Nanobody binding to a clostridial pyridoxal phosphate homeostasis protein

The starting design is a nanobody (VHH) that meets its target, the pyridoxal phosphate homeostasis protein from Clostridia, with CDR3 and one framework face. All structures and binding effects described here are computed predictions, not experimental findings.

Target: MENYVYIENNLKSLTEEISSLAEKVGRRVTLVSVTKSGTDEELIALCRAGASDVGENRPQELVRRGTLLSEQGLSPRLHEIGNLQRNKVKYIIDRVALIHSLDSEPLAAEIDRQAKRVGRRVPVLIEINSGREEAKGGIMPECAEQFAEAVRKYENLSLSGVMTMGPALDKEEELRPYFRLTKEIFDNLEKKGYFEGDGILSMGMSDSYRVAIEEGSTLVRVGRRLFSKE

Starting design: EVQLQASGGGFVQPGGSLRLSCAASGATFNNNGMGWFRQAPGKEREFVSAIDLISDDSHYYADSVKGRFTISRDNSKNTVYLQMNSLRAEDTATYYCAWGHVFRGSYIYNYWGQGTQVTVSS

Computed backbone of the complex, before any changes:
Amino acid sequence: MENYVYIENNLKSLTEEISSLAEKVGRRVTLVSVTKSGTDEELIALCRAGASDVGENRPQELVRRGTLLSEQGLSPRLHEIGNLQRNKVKYIIDRVALIHSLDSEPLAAEIDRQAKRVGRRVPVLIEINSGREEAKGGIMPECAEQFAEAVRKYENLSLSGVMTMGPALDKEEELRPYFRLTKEIFDNLEKKGYFEGDGILSMGMSDSYRVAIEEGSTLVRVGRRLFSKE
Amino acid sequence: EVQLQASGGGFVQPGGSLRLSCAASGATFNNNGMGWFRQAPGKEREFVSAIDLISDDSHYYADSVKGRFTISRDNSKNTVYLQMNSLRAEDTATYYCAWGHVFRGSYIYNYWGQGTQVTVSS
């Protein structure tokens, strides 16, 4: 039988590091465990070890693994962290805790319609294209406020903050300007009252969460380290 | 393991009434709520009503049932009821109950019961 102590140790180590970094900046930081590279057994072990938030890129995997976890008596919050096509919204809308990737009004309308069907107000984050990369999704930084205003008309969306991935760069320090820009957008939207409840700033991944926390992140998405066997 | 048992369906004439019950057993979590959903043949499952079991006892209803349906709970049991009055043919569906967890003011329904059939026909 496989021993999953490495999962327990990896989660504990990562959680302690994030907590230490967050304490230095006087903020709480949520870890979303990115689980796409883990097996189903590793996912179960991770949740039993105390992971409260897990992220899936693909909607069908979010559904399948959400069901698998429920069958094991586990109910972590399920995050949709990848691109979300409109035709996939119906499959996740009854179980998704937070959609990180809202980047168009057609998608907002579809989430709203499906959320109403299931009696929910679904938390969403606006994805910011902080690197200004035309080939990628996300709202251009200068359009963020206009888009947030458009999102307000959707009664079944709960606009809860923003997300960015930043450009693909070799050194985490090079991401600092992009996280800082996204923090500025977040602060402006929060000051103007666009968010329901405390705002969520989702930025920072496996190679960048330390800089992201320094620059104001409230939620980091880390996966690769959790499943490493040394 | 949470187990949900829905009951009380049946045949009724338009304008009639039925009372559905949903009993929950097994482990429960804080900030729990229960919801009723329905699915007519050929349609997607849709929200009917929900109740907050932990906090302020808030009640929620789909527009199509407001004023006709009332959700309630038994103070001494882990059971939720749906009183359905002034029933119409369009209320014909399989009714499901679901157990939810709250996140940022919204229920996420992780546990579902077997359905109970409601048929409204003259």

Numbering is sequential along each chain and follows no antibody scheme. The binder's framework residues Phe37, Glu44, Arg45 and Phe47 gather around a helix end at target Arg117 and Val118, while CDR3 reaches across the loops carrying target Ser75, Asp94 and Arg120. Each variant is built on the template, the best design so far, and compared with it. Replaced residues belong to the binder, and their contact partners to the target.

Variant 1. Tyr107Leu replaces a CDR3 residue whose backbone hydrogen-bonds to Arg120. When it is modeled, the complex is stabilized, and this becomes the template. Leucine keeps the same bond, so the aromatic ring appears dispensable, but the contacts do not explain the gain.

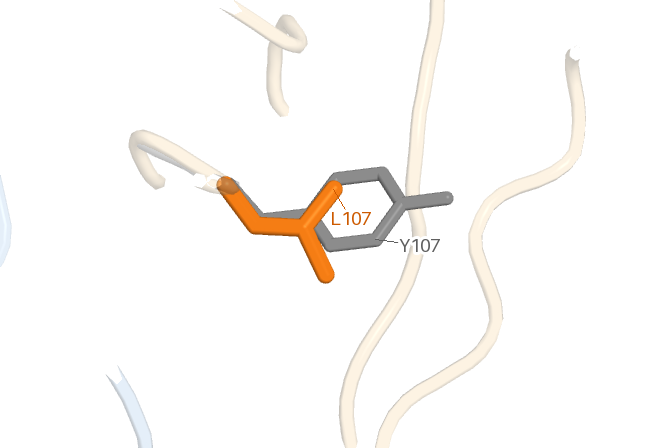
Tyr107Leu, with the old side chain gray and the new one orange; target residues, blue in these close-ups, are too distant to appear here. In every panel, a dashed line is a polar contact in that particular model; the text goes by what most predictions agree on, which may be fewer bonds.

Variant 2. Tyr109Asn alters a CDR3 residue that pairs backbone to backbone with Asp94. If it is introduced, the predicted verdict is severe impairment, and the template stands. No reliable binding arrangement emerges. Asparagine could make the same backbone bond, so the tyrosine side chain may matter indirectly, perhaps by supporting the loop's shape.

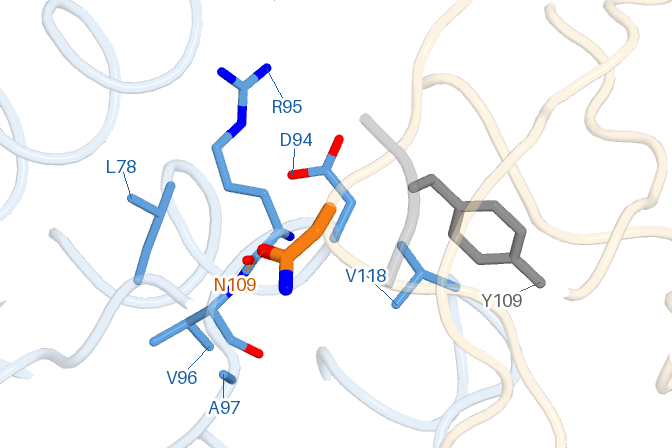
Tyr109Asn, laid onto the template's pose, with target residues including Asp94, Arg95 and Val118.

Variant 3. Ser106Phe, Leu107Ile, Ile108Tyr and Tyr111Gly come together in CDR3. Ser106 hydrogen-bonds to Arg120 and the Arg121 backbone, Leu107 bonds to Arg120, Ile108 rests on Arg95 and Ala97, and Tyr111 on Ser70. Per the model, the set probably impairs recognition greatly, and it is dropped. The nanobody's placement becomes uncertain. Two new rings may crowd the interface while glycine loosens the loop.

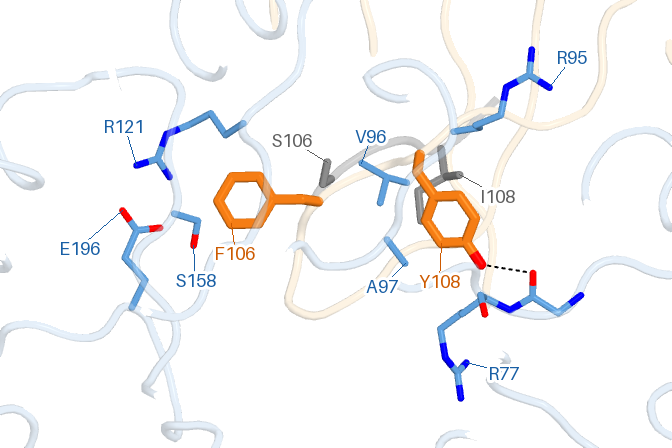
Ile108Tyr and Ser106Phe, with target residues including Arg95, Ala97 and Arg121.

Variant 4. Asp57Ser in CDR2 accompanies His101Tyr, Ile108Val and Asn110Gln in CDR3. Asp57 has no lasting contact, His101 hydrogen-bonds to Ser75, and Ile108 touches Arg95 and Ala97. Asn110 lies against Ser75 and bonds through its backbone to Ser70. The computed call on binding is favorable, and all four enter the template. Tyr101 now leans on Arg77, Val108 touches only Arg95, Gln110 takes over bonding to Ser75, and Ser57 stays clear. An aromatic ring suits arginine's flat, charged end, and glutamine's reach may help, though the individual contributions cannot be separated.

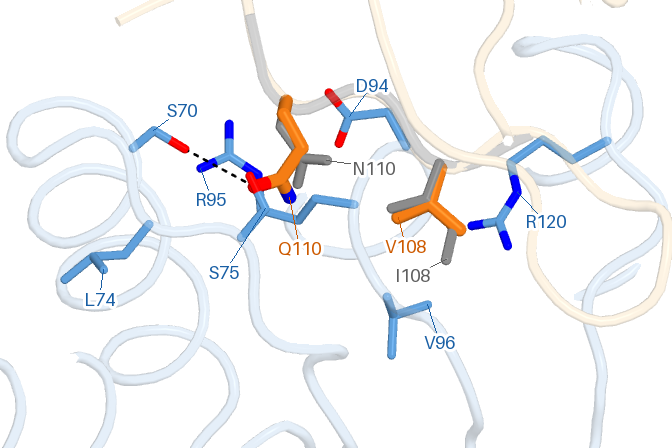
Ile108Val and Asn110Gln, with target residues including Ser70, Ser75 and Arg95.

Variant 5. Asn30Gly in CDR1 joins Asp52Thr and Ser58Thr in CDR2, all at positions without persistent target contact. When these are modeled, the complex is stabilized, and all three are carried forward. The new residues also stay off the target, but the binder's Gln110 gains packing against Ser70 and a hydrogen bond to the Leu74 backbone. The benefit is presumably indirect, perhaps a shift in how the loops settle.

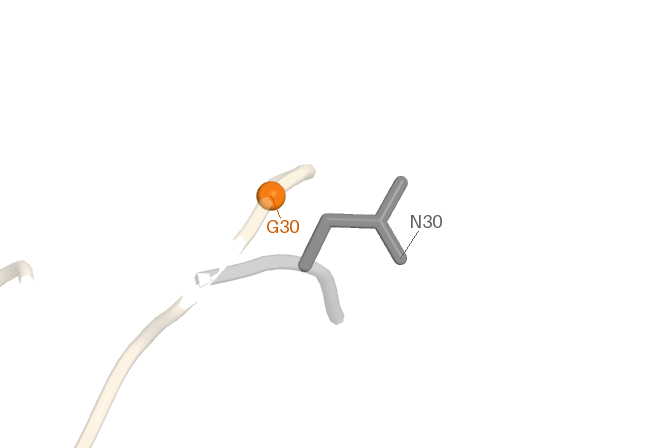
Asn30Gly, with no target residue near enough to be drawn.

Variant 6. Val108Ile restores the original residue where valine touches Arg95. If it is introduced, binding is expected to weaken, so valine stays. Isoleucine regains Ala97, but the binder's Gln110 loses its bond to Ser75 and its framework Trp112 loses contact with Asp94. The extra methyl group may nudge the neighboring segment out of place.

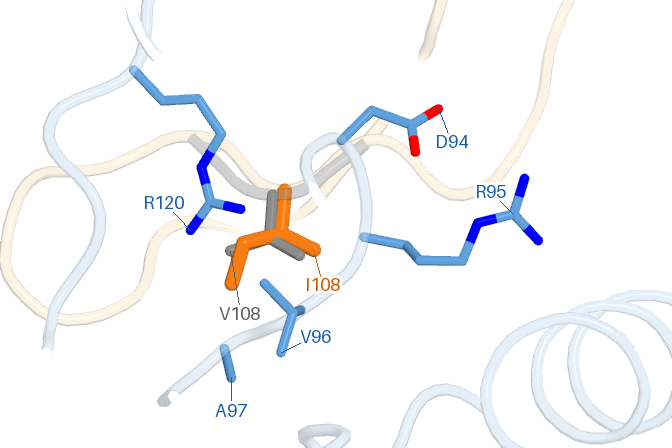
Val108Ile, with target residues including Asp94, Arg95 and Ala97.

Variant 7. Phe103Asp, Arg104Asn, Ser106Phe and Tyr111Phe all fall in CDR3. Phe103 covers Arg77, Ala97 and Pro123. Arg104 lies against Pro123 and Ile200, bonding to Ser160 and the backbones of Glu196 and Asp198. Ser106 bonds to Arg120 and Arg121, and Tyr111 to the Ser70 backbone. Per the model, recognition probably suffers badly, and the template is retained. No dependable pose is found, plausibly because a charge lands on a partly nonpolar patch while several hydrogen-bonding groups disappear.

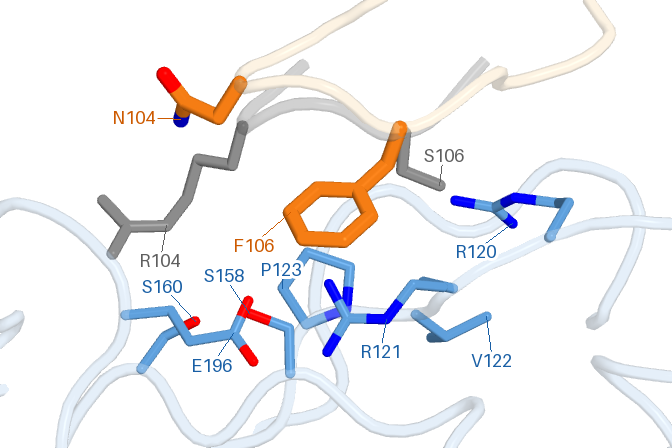
Ser106Phe and Arg104Asn, with target residues including Arg120, Pro123, Ser160 and Glu196.

Variant 8. Ser106Thr, Tyr109Asn, Gln110Glu and Tyr111Thr alter the CDR3 residues bonded to Arg120 and Arg121, to Asp94, to Ser70, Leu74 and Ser75, and to Ser70, respectively. The predicted call is strongly unfavorable, and none is kept. The binding mode is left unresolved. Tyr109Asn has that effect alone, so little can be learned about the other three.

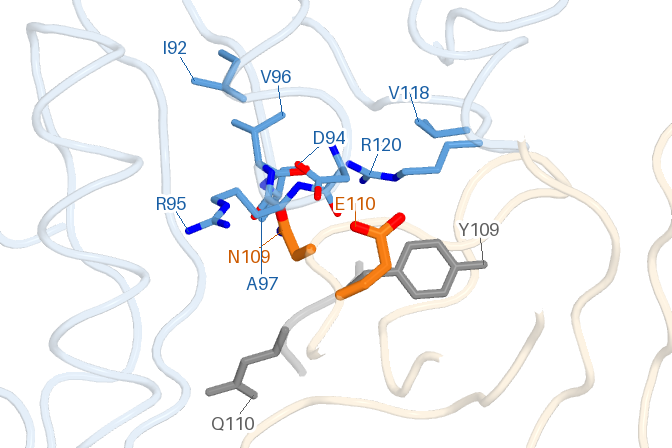
Gln110Glu and Tyr109Asn, laid onto the template's pose, with target residues including Asp94, Arg95 and Arg120.

Variant 9. Tyr101Ile, Ser106Val and Leu107Ile replace the ring against Arg77 and the two CDR3 residues bonded to Arg120. When they are modeled, the complex is greatly destabilized, leaving the template unchanged. The nanobody finds no convincing position. Valine lacks serine's hydroxyl, and three side chains branching next to the backbone may strain the loop.

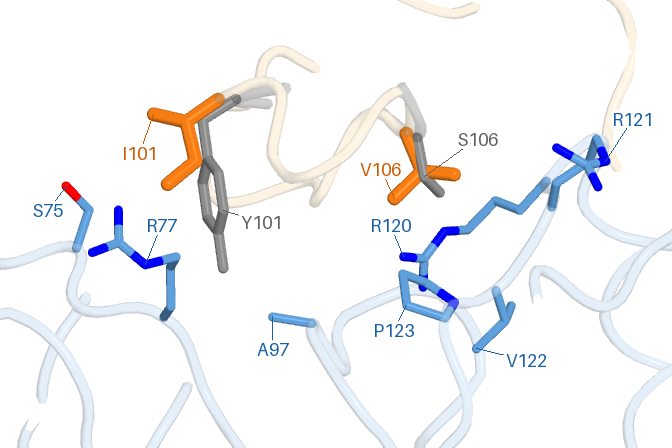
Ser106Val and Tyr101Ile, with target residues including Arg77, Arg120 and Arg121.

Variant 10. Tyr101Ser, Arg104Leu, Gln110Phe and Tyr111Asn change the CDR3 contacts with Arg77, the site around Ser160, and the Ser70 to Ser75 stretch. If they are introduced, the expected verdict is impairment, and they are set aside. The nanobody still docks, with Phe110 against Ser75 and both Asn111 and the Phe110 backbone bonded to Ser70. However, Ser101 leaves Arg77 and Leu104 touches only Pro123. Losing the hydrogen bonds of the arginine and glutamine side chains likely contributes.

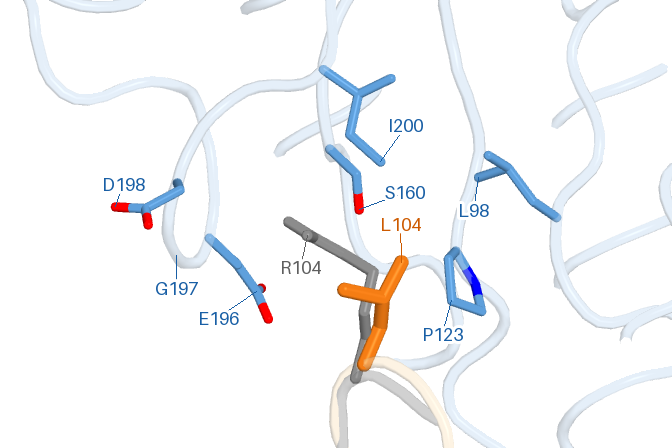
Arg104Leu, with target residues including Pro123, Ser160, Glu196 and Asp198.

Variant 11. Ser106Leu, Tyr109Gly and Tyr111Trp replace CDR3 residues bonded to Arg120 and Arg121, to Asp94, and to Ser70, respectively. Per the model, they probably impair recognition severely, and the template remains. No trustworthy complex forms. Removing the ring at 109 could again unsettle the loop, though added bulk at 106 or 111 may also matter.

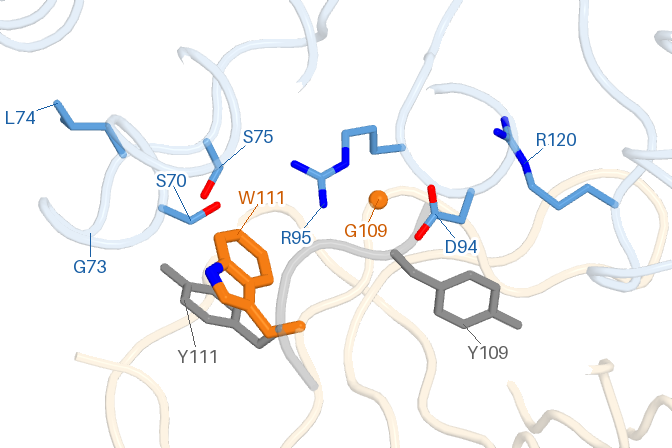
Tyr111Trp and Tyr109Gly, laid onto the template's pose, with target residues including Ser70, Ser75 and Asp94.

Variant 12. Tyr101Asn, Phe103Ile, Leu107Trp and Tyr109Glu affect both CDR3 rings on Arg77 and the residues whose backbones bond to Arg120 and Asp94. The computed call is very unfavorable, and the set is discarded. Its docking is uncertain. Three existing rings go at once, and glutamate near Asp94 could add charge repulsion.

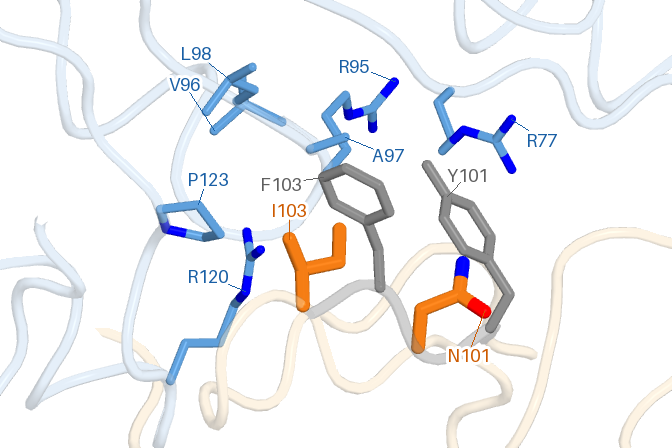
Tyr101Asn and Phe103Ile, laid onto the template's pose, with target residues including Arg77, Ala97 and Pro123.

Variant 13. Phe103His changes the CDR3 ring spanning Arg77, Ala97 and Pro123. When it is modeled, the complex is destabilized, so phenylalanine stays. Histidine keeps Arg77 and Ala97 but no longer reaches Pro123. The smaller, more polar ring probably covers this patch less well.

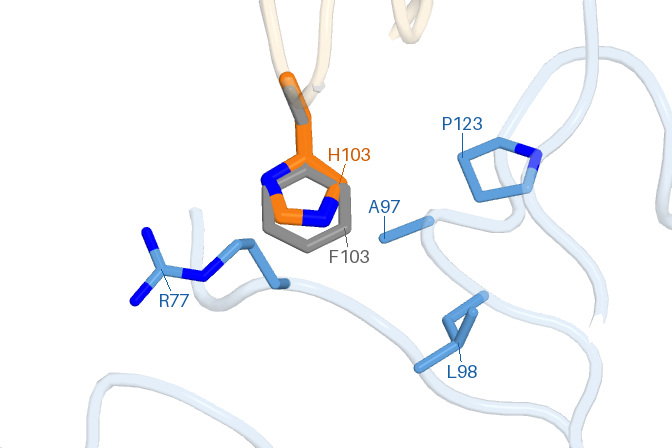
Phe103His, with target Arg77, Ala97, Leu98 and Pro123.

Variant 14. Phe103Leu, Arg104Asn and Val108Tyr alter the CDR3 contacts with the Ala97 patch, the Ser160 site and Arg95. If they are introduced, a large loss of binding is predicted, and the template holds. No pose can be assigned with confidence. Asparagine lacks arginine's reach, and tyrosine may crowd a position where even isoleucine trails valine.

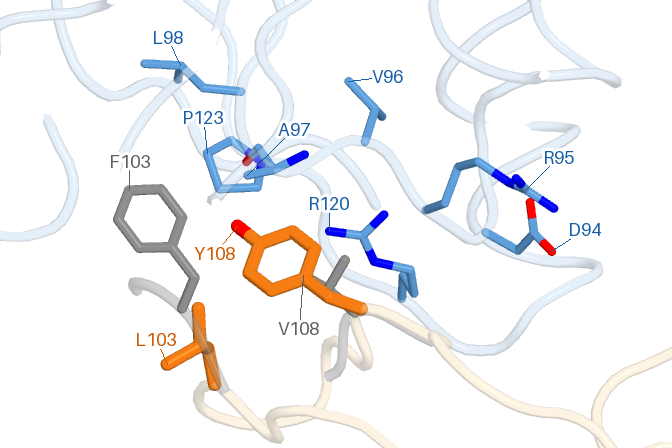
Val108Tyr and Phe103Leu, laid onto the template's pose, with target residues including Arg95, Ala97 and Pro123.

The best design is variant 5, carrying Asn30Gly, Asp52Thr, Asp57Ser, Ser58Thr, His101Tyr, Tyr107Leu, Ile108Val and Asn110Gln. It is predicted to bind far better than the start, with a confidently modeled interface.

Final design: EVQLQASGGGFVQPGGSLRLSCAASGATFGNNGMGWFRQAPGKEREFVSAITLISDSTHYYADSVKGRFTISRDNSKNTVYLQMNSLRAEDTATYYCAWGYVFRGSLVYQYWGQGTQVTVSS

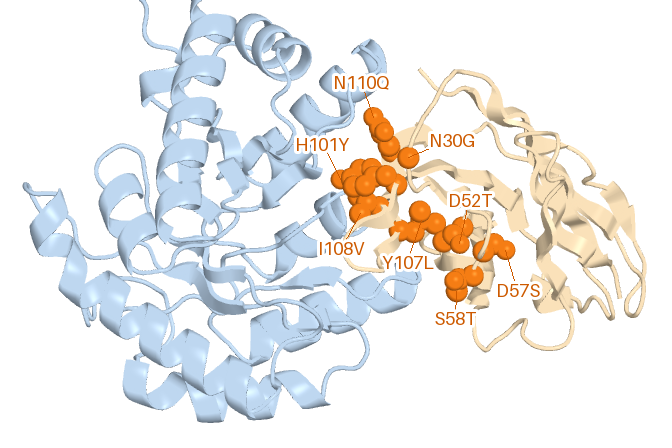
The final complex, with the target pale blue, the binder pale orange and side chains that differ from the start as orange spheres.

The predictions favor a CDR3 that combines packing with many backbone hydrogen bonds, beside the untested framework contacts around target Arg117 and Val118. Single replacements support the binder's Phe103 over histidine on the target's Ala97 and Pro123, compact Val108 over isoleucine against target Arg95, Leu107 over tyrosine, and Tyr109 over asparagine beside target Asp94. Grouped replacements suggest, less firmly, an aromatic ring at binder position 101 for target Arg77, a long arginine at 104 for the Ser160 site, a small serine at 106 for Arg120, and glutamine at 110 and tyrosine at 111 for the Ser70 to Ser75 stretch. The changes to avoid are removing the rings at 103 and 109 and adding bulk at 108 or, more tentatively, at 106.